# Fitting a nanobody to a KTSC domain

A lysine on a loop of the target, a KTSC domain-containing protein from Streptomyces, offers a binder several things at once: a charged tip, a greasy stem and a backbone that can form hydrogen bonds. Our nanobody gathers its CDR3 loop around it.

Target sequence: MAAVSSVDQATPDTSAAGGVLLHEQVRSSNVRSVGYSPEERVLEVAFHSGGVYRYDNVPADVHRALMRAPSKGGFLARSVKGRYSYRQVSG

Starting nanobody: EVQLVESGGGLVQAGGSLRLSCAASGFTVSSYYMGWYRQAPGKQRVVVASIFGDGKTVYPDSVKGRFTISRDNAKNTVYLQMNSLKPEDTAVYYCAKDDPSNLHRFHWGQGTQVTVSS

Predicted structure:
Amino acid sequence: MAAVSSVDQATPDTSAAGGVLLHEQVRSSNVRSVGYSPEERVLEVAFHSGGVYRYDNVPADVHRALMRAPSKGGFLARSVKGRYSYRQVSG
Amino acid sequence: EVQLVESGGGLVQAGGSLRLSCAASGFTVSSYYMGWYRQAPGKQRVVVASIFGDGKTVYPDSVKGRFTISRDNAKNTVYLQMNSLKPEDTAVYYCAKDDPSNLHRFHWGQGTQVTVSS
Repeated sequence: MAAVSSVDQATPDTSAAGGVLLHEQVRSSNVRSVGYSPEERVLEVAFHSGGVYRYDNVPADVHRALMRAPSKGGFLARSVKGRYSYRQVSG
Repeated sequence: EVQLVESGGGLVQAGGSLRLSCAASGFTVSSYYMGWYRQAPGKQRVVVASIFGDGKTVYPDSVKGRFTISRDNAKNTVYLQMNSLKPEDTAVYYCAKDDPSNLHRFHWGQGTQVTVSS
């Protein structure tokens, strides 16, 4: 299932990276679903709180580790925050 | 109260260097993630250097080899050494401290302008 959220803070950019990302539903108290584009190296995370965030330049092995992590929120705090630029695209 | 005060910005010719400083108070810089971000007009704020509590540093490819983040724990200050500056490095540069209460919150300084002329 593809999930495309309205961009509330995204600057229109020439990359056109606002394309549709297919999301997988996950079991997590914080995270509702995760999308990833290996071609663009873009990680997108939808939270139960309603926000959707897009992270740039995320390697595929980081996405795989997130999907295997027992705590998705914990993984994001330890391994994603401060390493990759991001923007809120919905919520 | 957490405070972050950036300084050291200015006008510099392409190929030049600048050193930015972030004087921190209300916490110990070595205990937290600290980072430098920049924002050009009409663009998103993006990370350009990170230093983690254990001292590990991370840089995006666009600045790797040109920018160096460091800290002086005695002065409670974080630095960004910027070498081989290019016009595309023109931006407001912000110091950031991790706010562990939220995955997407940082404490920010007010920013310092860096302008690189050709």

Numbering runs sequentially along each chain, not by an antibody scheme. All structures and binding changes are computed, not measured, and reflect a prediction model's view of each interface.

The lysine is target K81. It forms a salt bridge with binder D98 and hydrogen bonds with the backbone of binder D99, N102 and R105. The nanobody's CDR1 and CDR2 meet target G82 and R83, while its framework lies along target Y84, S85 and R87. Each candidate makes substitutions in the running best, initially this starting nanobody.

## 1. L103Q

Following L103Q, the binder is predicted to bind far less tightly. In CDR3, L103 rests against target F47, L76 and A77, whereas the glutamine variant has no reliable pose. A polar amide is probably a poor partner for this hydrophobic patch.

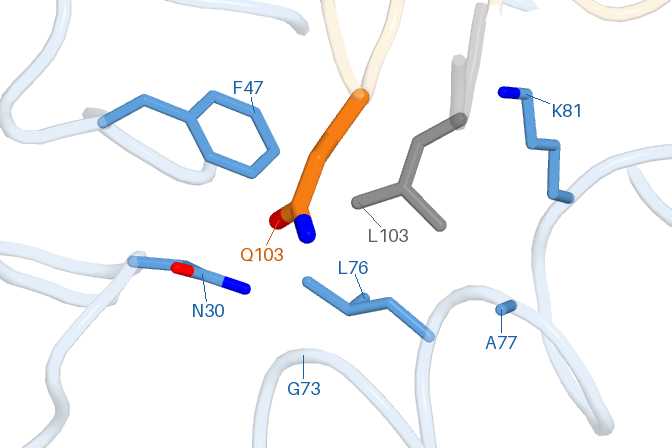
L103Q near target F47, L76 and A77, with the old side chain gray, the new one orange and target residues blue. Throughout, dashed lines are the polar contacts of just the one model drawn; some don't hold up in repeat predictions, and the text doesn't count them.

## 2. D98E+H104V

The predicted interface for D98E+H104V is likely far worse than that of the running best. Both positions are in CDR3: D98 pairs with target K81, and H104 sits among target F47, Y53, Y55 and Y86. With a longer acid and a small branched side chain in their places, the binder cannot be placed with confidence. Neither substitution can be blamed individually.

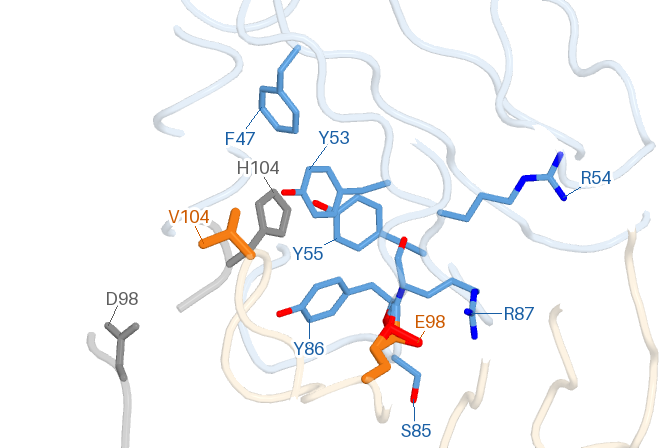
D98E+H104V, shown with target F47, Y53, Y55 and Y86.

## 3. F52Y+F106W

Per the model, F52Y+F106W probably lowers affinity sharply. F52 in CDR2 leans on target R83, and F106 in CDR3 on target K81 and Y86. Both side chains stay aromatic but grow, and the resulting pose is too uncertain to show what goes amiss.

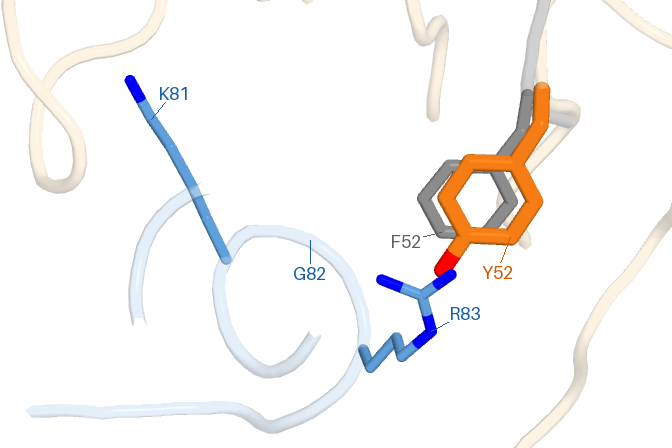
F52Y near target K81, G82 and R83, with the variant overlaid on the earlier design's pose.

## 4. V58H

When introduced into this binder, V58H greatly improves predicted binding. The CDR2 valine has no consistent contact with the target, but histidine reaches target R83 and Y84. Its flat ring extends farther and plausibly suits the flat faces of arginine and tyrosine. This candidate becomes the running best.

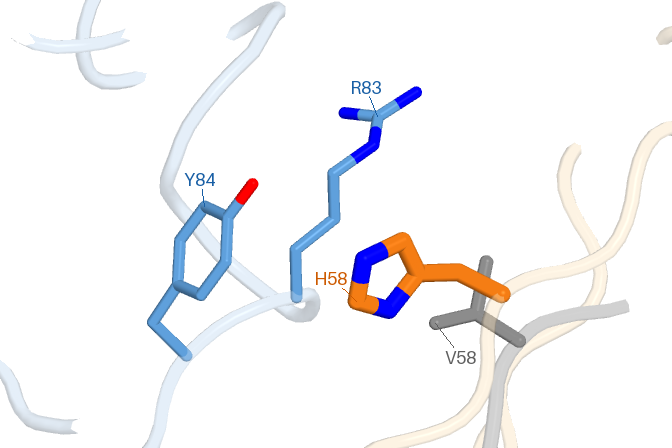
V58H beside target R83 and Y84.

## 5. Y33L

Y33L gives a computed affinity that is improved. In CDR1, tyrosine touches target G82 and hydrogen-bonds to its backbone. Leucine gives up those contacts and settles against target K81, and binder D98 now packs against that lysine too. Snugger packing around the lysine's stem may outweigh the lost bond. Y33L is carried forward with V58H.

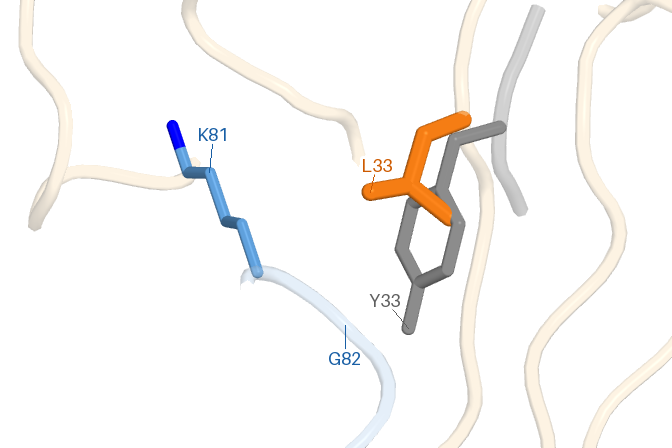
Y33L beside target K81 and G82.

## 6. F52G

Following F52G, the binder is expected to hold the target far less tightly. The CDR2 phenyl ring lies against target R83, while glycine makes no lasting contact. Losing that surface is the likely cost, and a more flexible loop may add to it.

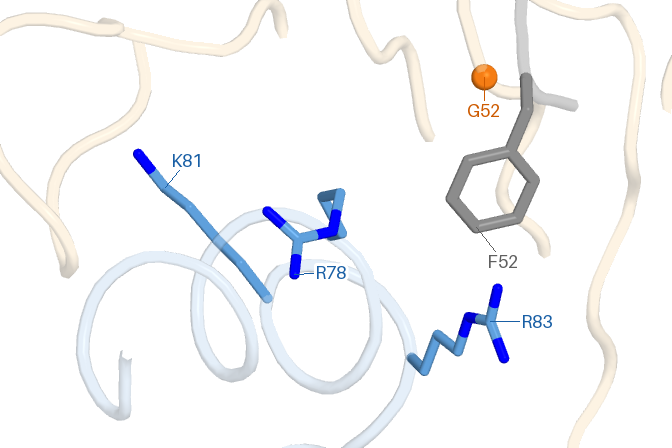
F52G near target R78, K81 and R83.

## 7. S50R+L103M

The modelled interface for S50R+L103M is likely much worse than that of the running best. S50 in CDR2 hydrogen-bonds to the backbone of target G82, and L103 covers the target's hydrophobic patch. The candidate has no dependable pose. Arginine may be too large for serine's place, or flexible methionine may fit less well than leucine, but the effects cannot be separated.

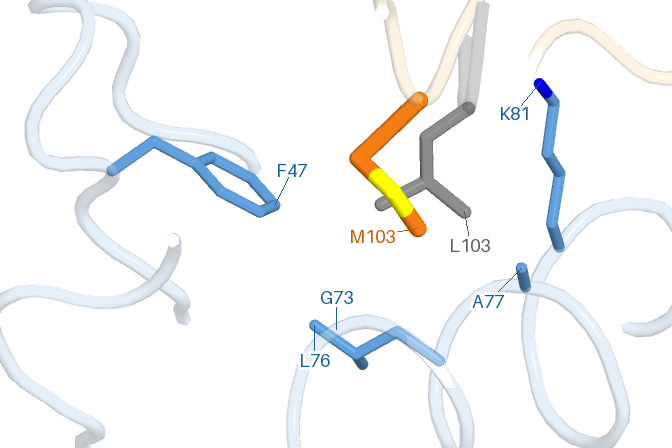
L103M near target F47, L76 and A77.

## 8. R105Q+F106T

Per the model, R105Q+F106T probably causes a large drop in affinity. In CDR3, R105 bonds to target K81 through its backbone, and F106 presses against the same lysine. Glutamine could in principle keep a backbone bond, but it removes a charge, while threonine removes a ring. Without a trustworthy pose, either could be responsible.

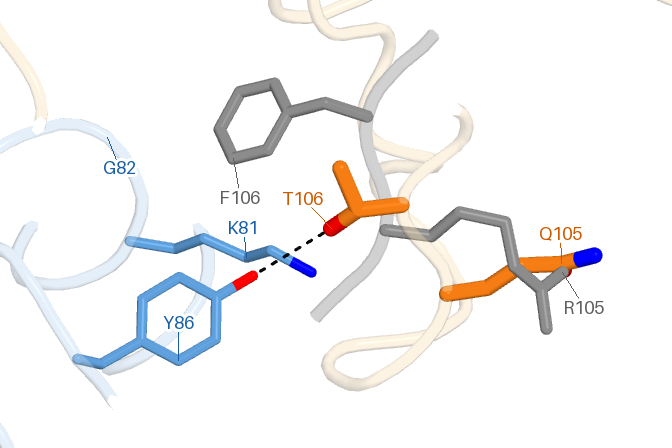
R105Q+F106T, shown with target K81, G82 and Y86.

## 9. F52D

Introducing F52D impairs predicted binding. An acid next to target R83 might seem a natural salt bridge, yet the aspartate only grazes the arginine that phenylalanine packs against. This CDR2 position appears to benefit more from a broad surface than from an opposite charge.

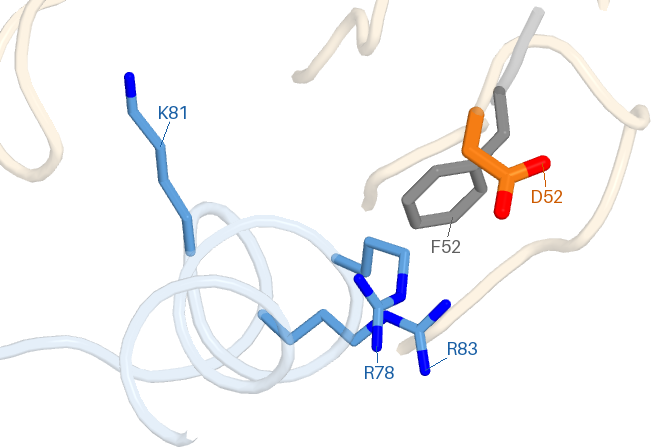
F52D near target R78, K81 and R83.

## 10. K56S+F106W

K56S+F106W gives an improved predicted affinity. Position 56 in CDR2 makes no stable target contact as either lysine or serine. In CDR3, tryptophan keeps phenylalanine's contact with target K81 and extends to G82. The larger ring may help, as may shedding a positive charge when facing a basic loop, so the credit belongs to the pair. Both join the running best.

F106W also appears in candidate 3, so suspicion there leans toward F52Y, although the surrounding sequence differs.

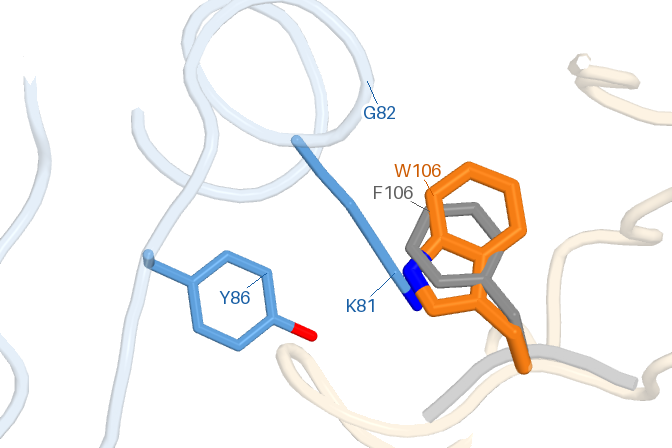
F106W beside target K81, G82 and Y86.

## 11. F52G

Following F52G, the updated binder is predicted to bind less tightly. Once again, glycine loses the ring's contact with target R83. Binder S50 gains packing against target G82, and the backbone of binder L103 bonds to target K81. These gains may explain why the penalty is milder than in candidate 6.

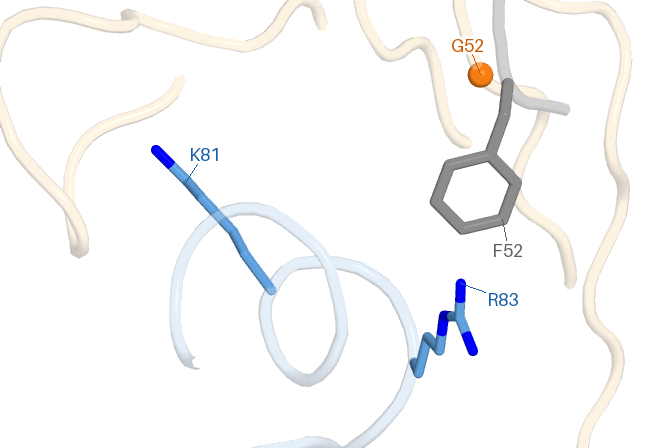
F52G near target K81 and R83.

## 12. H104L

The computed interface for H104L is likely worse than that of the running best. Leucine keeps histidine's packing against target F47, Y53 and Y86 and the backbone bond to Y86, but loses the hydrogen bond to target Y55. Its CDR3 neighbour L103 leaves target F47 and picks up N30 and G73. Leucine's shape may suit the site less well, though the contacts alone do not establish a cause.

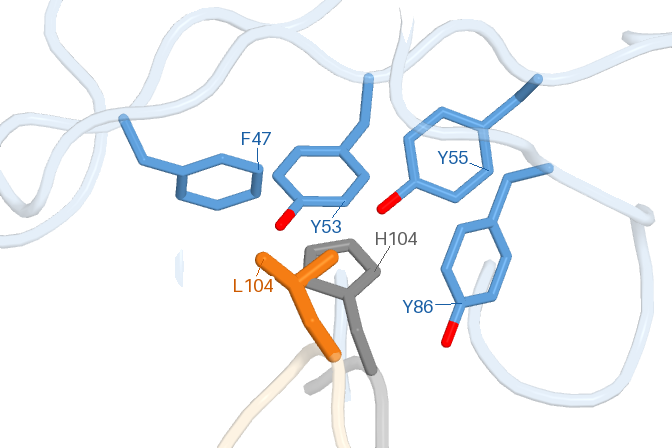
H104L among target F47, Y53, Y55 and Y86.

## 13. H58Q

Per the model, H58Q probably lowers affinity. Glutamine keeps this CDR2 position against target R83 and even adds a hydrogen bond to it, so the contacts do not explain the decline. Perhaps a rigid ring lies against arginine more favorably than a flexible amide does.

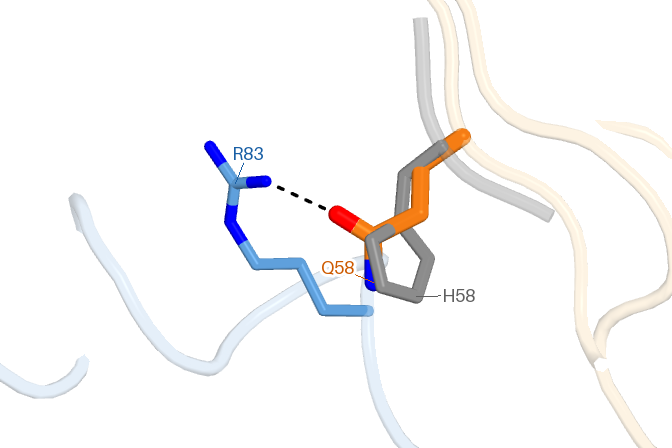
H58Q beside target R83.

## 14. L103Y+W106P

Introduced together, L103Y+W106P severely impair predicted binding. Tyrosine abandons leucine's place on target F47, L76 and A77, instead touching K81 and bonding to the backbone of G73. Proline loses tryptophan's contacts with target K81 and G82 and merely brushes Y86.

Backbone bonds disappear as well, from binder D99 and N102 to target K81 and from binder H104 to target Y86. This suggests a distorted CDR3, which either tyrosine's bulk or proline's constrained backbone could cause.

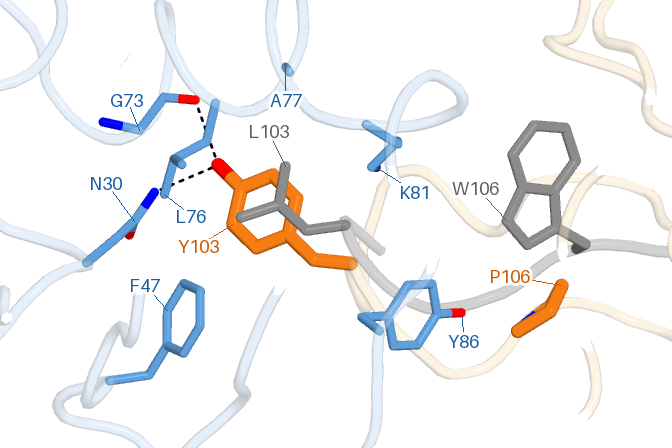
L103Y+W106P, shown with target F47, G73, L76, A77, K81 and Y86.

## 15. S50E

S50E gives a modelled affinity that is badly compromised. The CDR2 serine bonds to the backbone of target G82, whereas the glutamate variant finds no convincing pose. As with arginine in candidate 7, a long, charged side chain may not fit so close to the target's main chain.

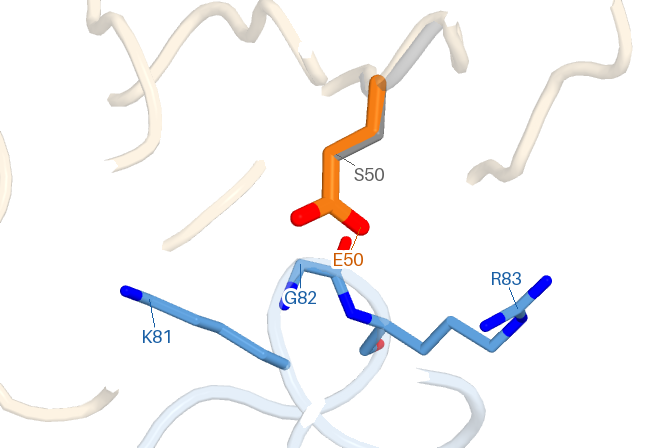
S50E near target K81, G82 and R83, with the variant overlaid on the earlier design's pose.

## 16. H58K+L103Q

Following H58K+L103Q, the binder is predicted to bind much less tightly. Lysine still touches target R83, but sets one positive charge beside another. Glutamine trades leucine's hydrophobic contacts for a hydrogen bond to the backbone of target A77, and the binder shifts on the target. Both substitutions could contribute, though L103Q alone carries a large penalty in candidate 1.

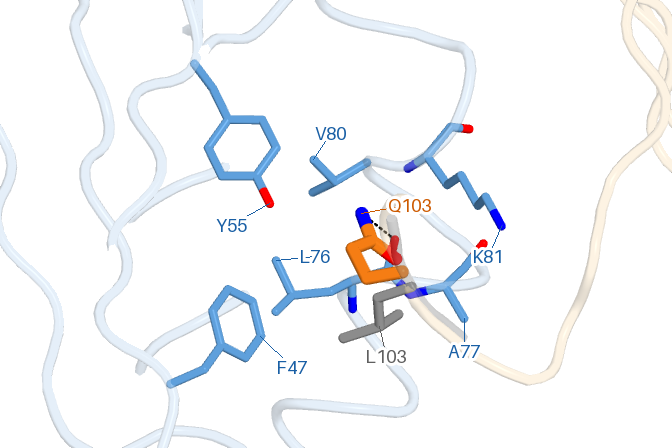
L103Q near target F47, L76 and A77, with the old binder overlaid on the new pose.

## 17. H104V

The predicted interface for H104V is likely about equal to that of the running best, which keeps H104. Valine retains the packing against target F47, Y53 and Y86 and the backbone bond to Y86. The hydrogen bond to target Y55 goes, so it appears dispensable.

Binder L103 reaches target N30 and G73 without leaving F47, and binder W106 gains a hydrogen bond to target Y86. These differences may be why valine fares better than leucine. The result also hints that D98E is the trouble in candidate 2, albeit in a different background.

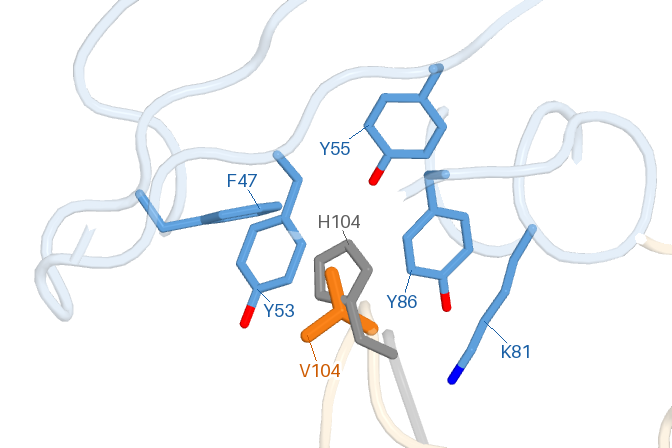
H104V among target F47, Y53, Y55 and Y86.

## 18. D99Y

Per the model, D99Y probably lowers affinity greatly. D99 in CDR3 bonds to target K81 through its backbone, which tyrosine could in principle do too, yet no reliable pose emerges. The contacts leave this unexplained. Aspartate may help shape the loop, or the large ring may lack room.

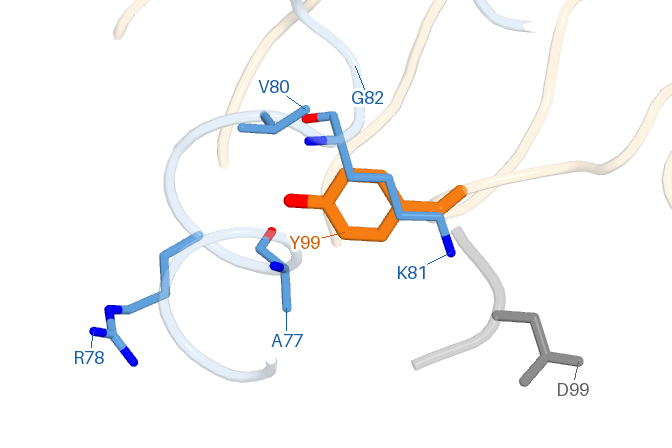
D99Y near target R78, V80 and K81, with the variant overlaid on the earlier design's pose.

## What this target wants

The overall best is candidate 10, which carries Y33L+K56S+V58H+F106W. Its interface is confidently modelled, and its predicted binding is far better than that of the start.

Final sequence: EVQLVESGGGLVQAGGSLRLSCAASGFTVSSYLMGWYRQAPGKQRVVVASIFGDGSTHYPDSVKGRFTISRDNAKNTVYLQMNSLKPEDTAVYYCAKDDPSNLHRWHWGQGTQVTVSS

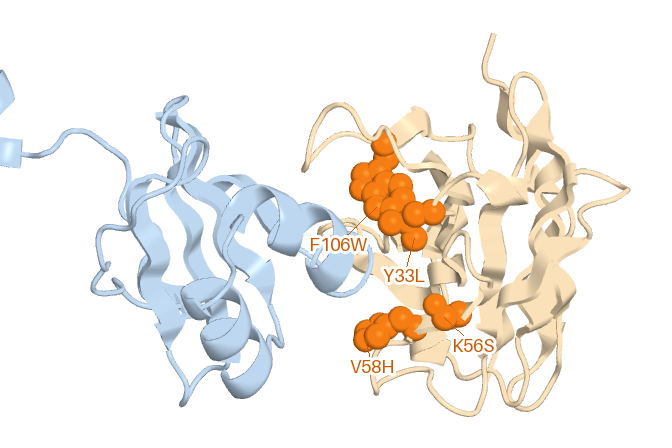
The final complex, with the target pale blue, the binder pale orange and side chains that differ from the start as orange spheres.

The predictions favor surrounding target K81, with binder L33 and W106 packed against it, D98 matching its charge and the CDR3 backbone supplying hydrogen bonds. Beside target R83 they favor rings, namely binder F52 and H58. Framework residues Q44, V46 and V47 extend the interface along target Y84, S85 and R87, though no candidate varies them.

The target's F47, L76 and A77 patch is best served by leucine at binder position 103. The neighbouring aromatic cluster accepts histidine or valine at position 104 more readily than leucine. Near the backbone of target G82, the small hydroxyl of binder S50 is favored.

In the binder, the predictions argue against glutamine at 103 or 58, glycine or aspartate at 52, a long charged residue at 50 and tyrosine at 99. Overall, they favor well-fitted packing and an intact set of CDR3 backbone bonds over extra side-chain hydrogen bonds.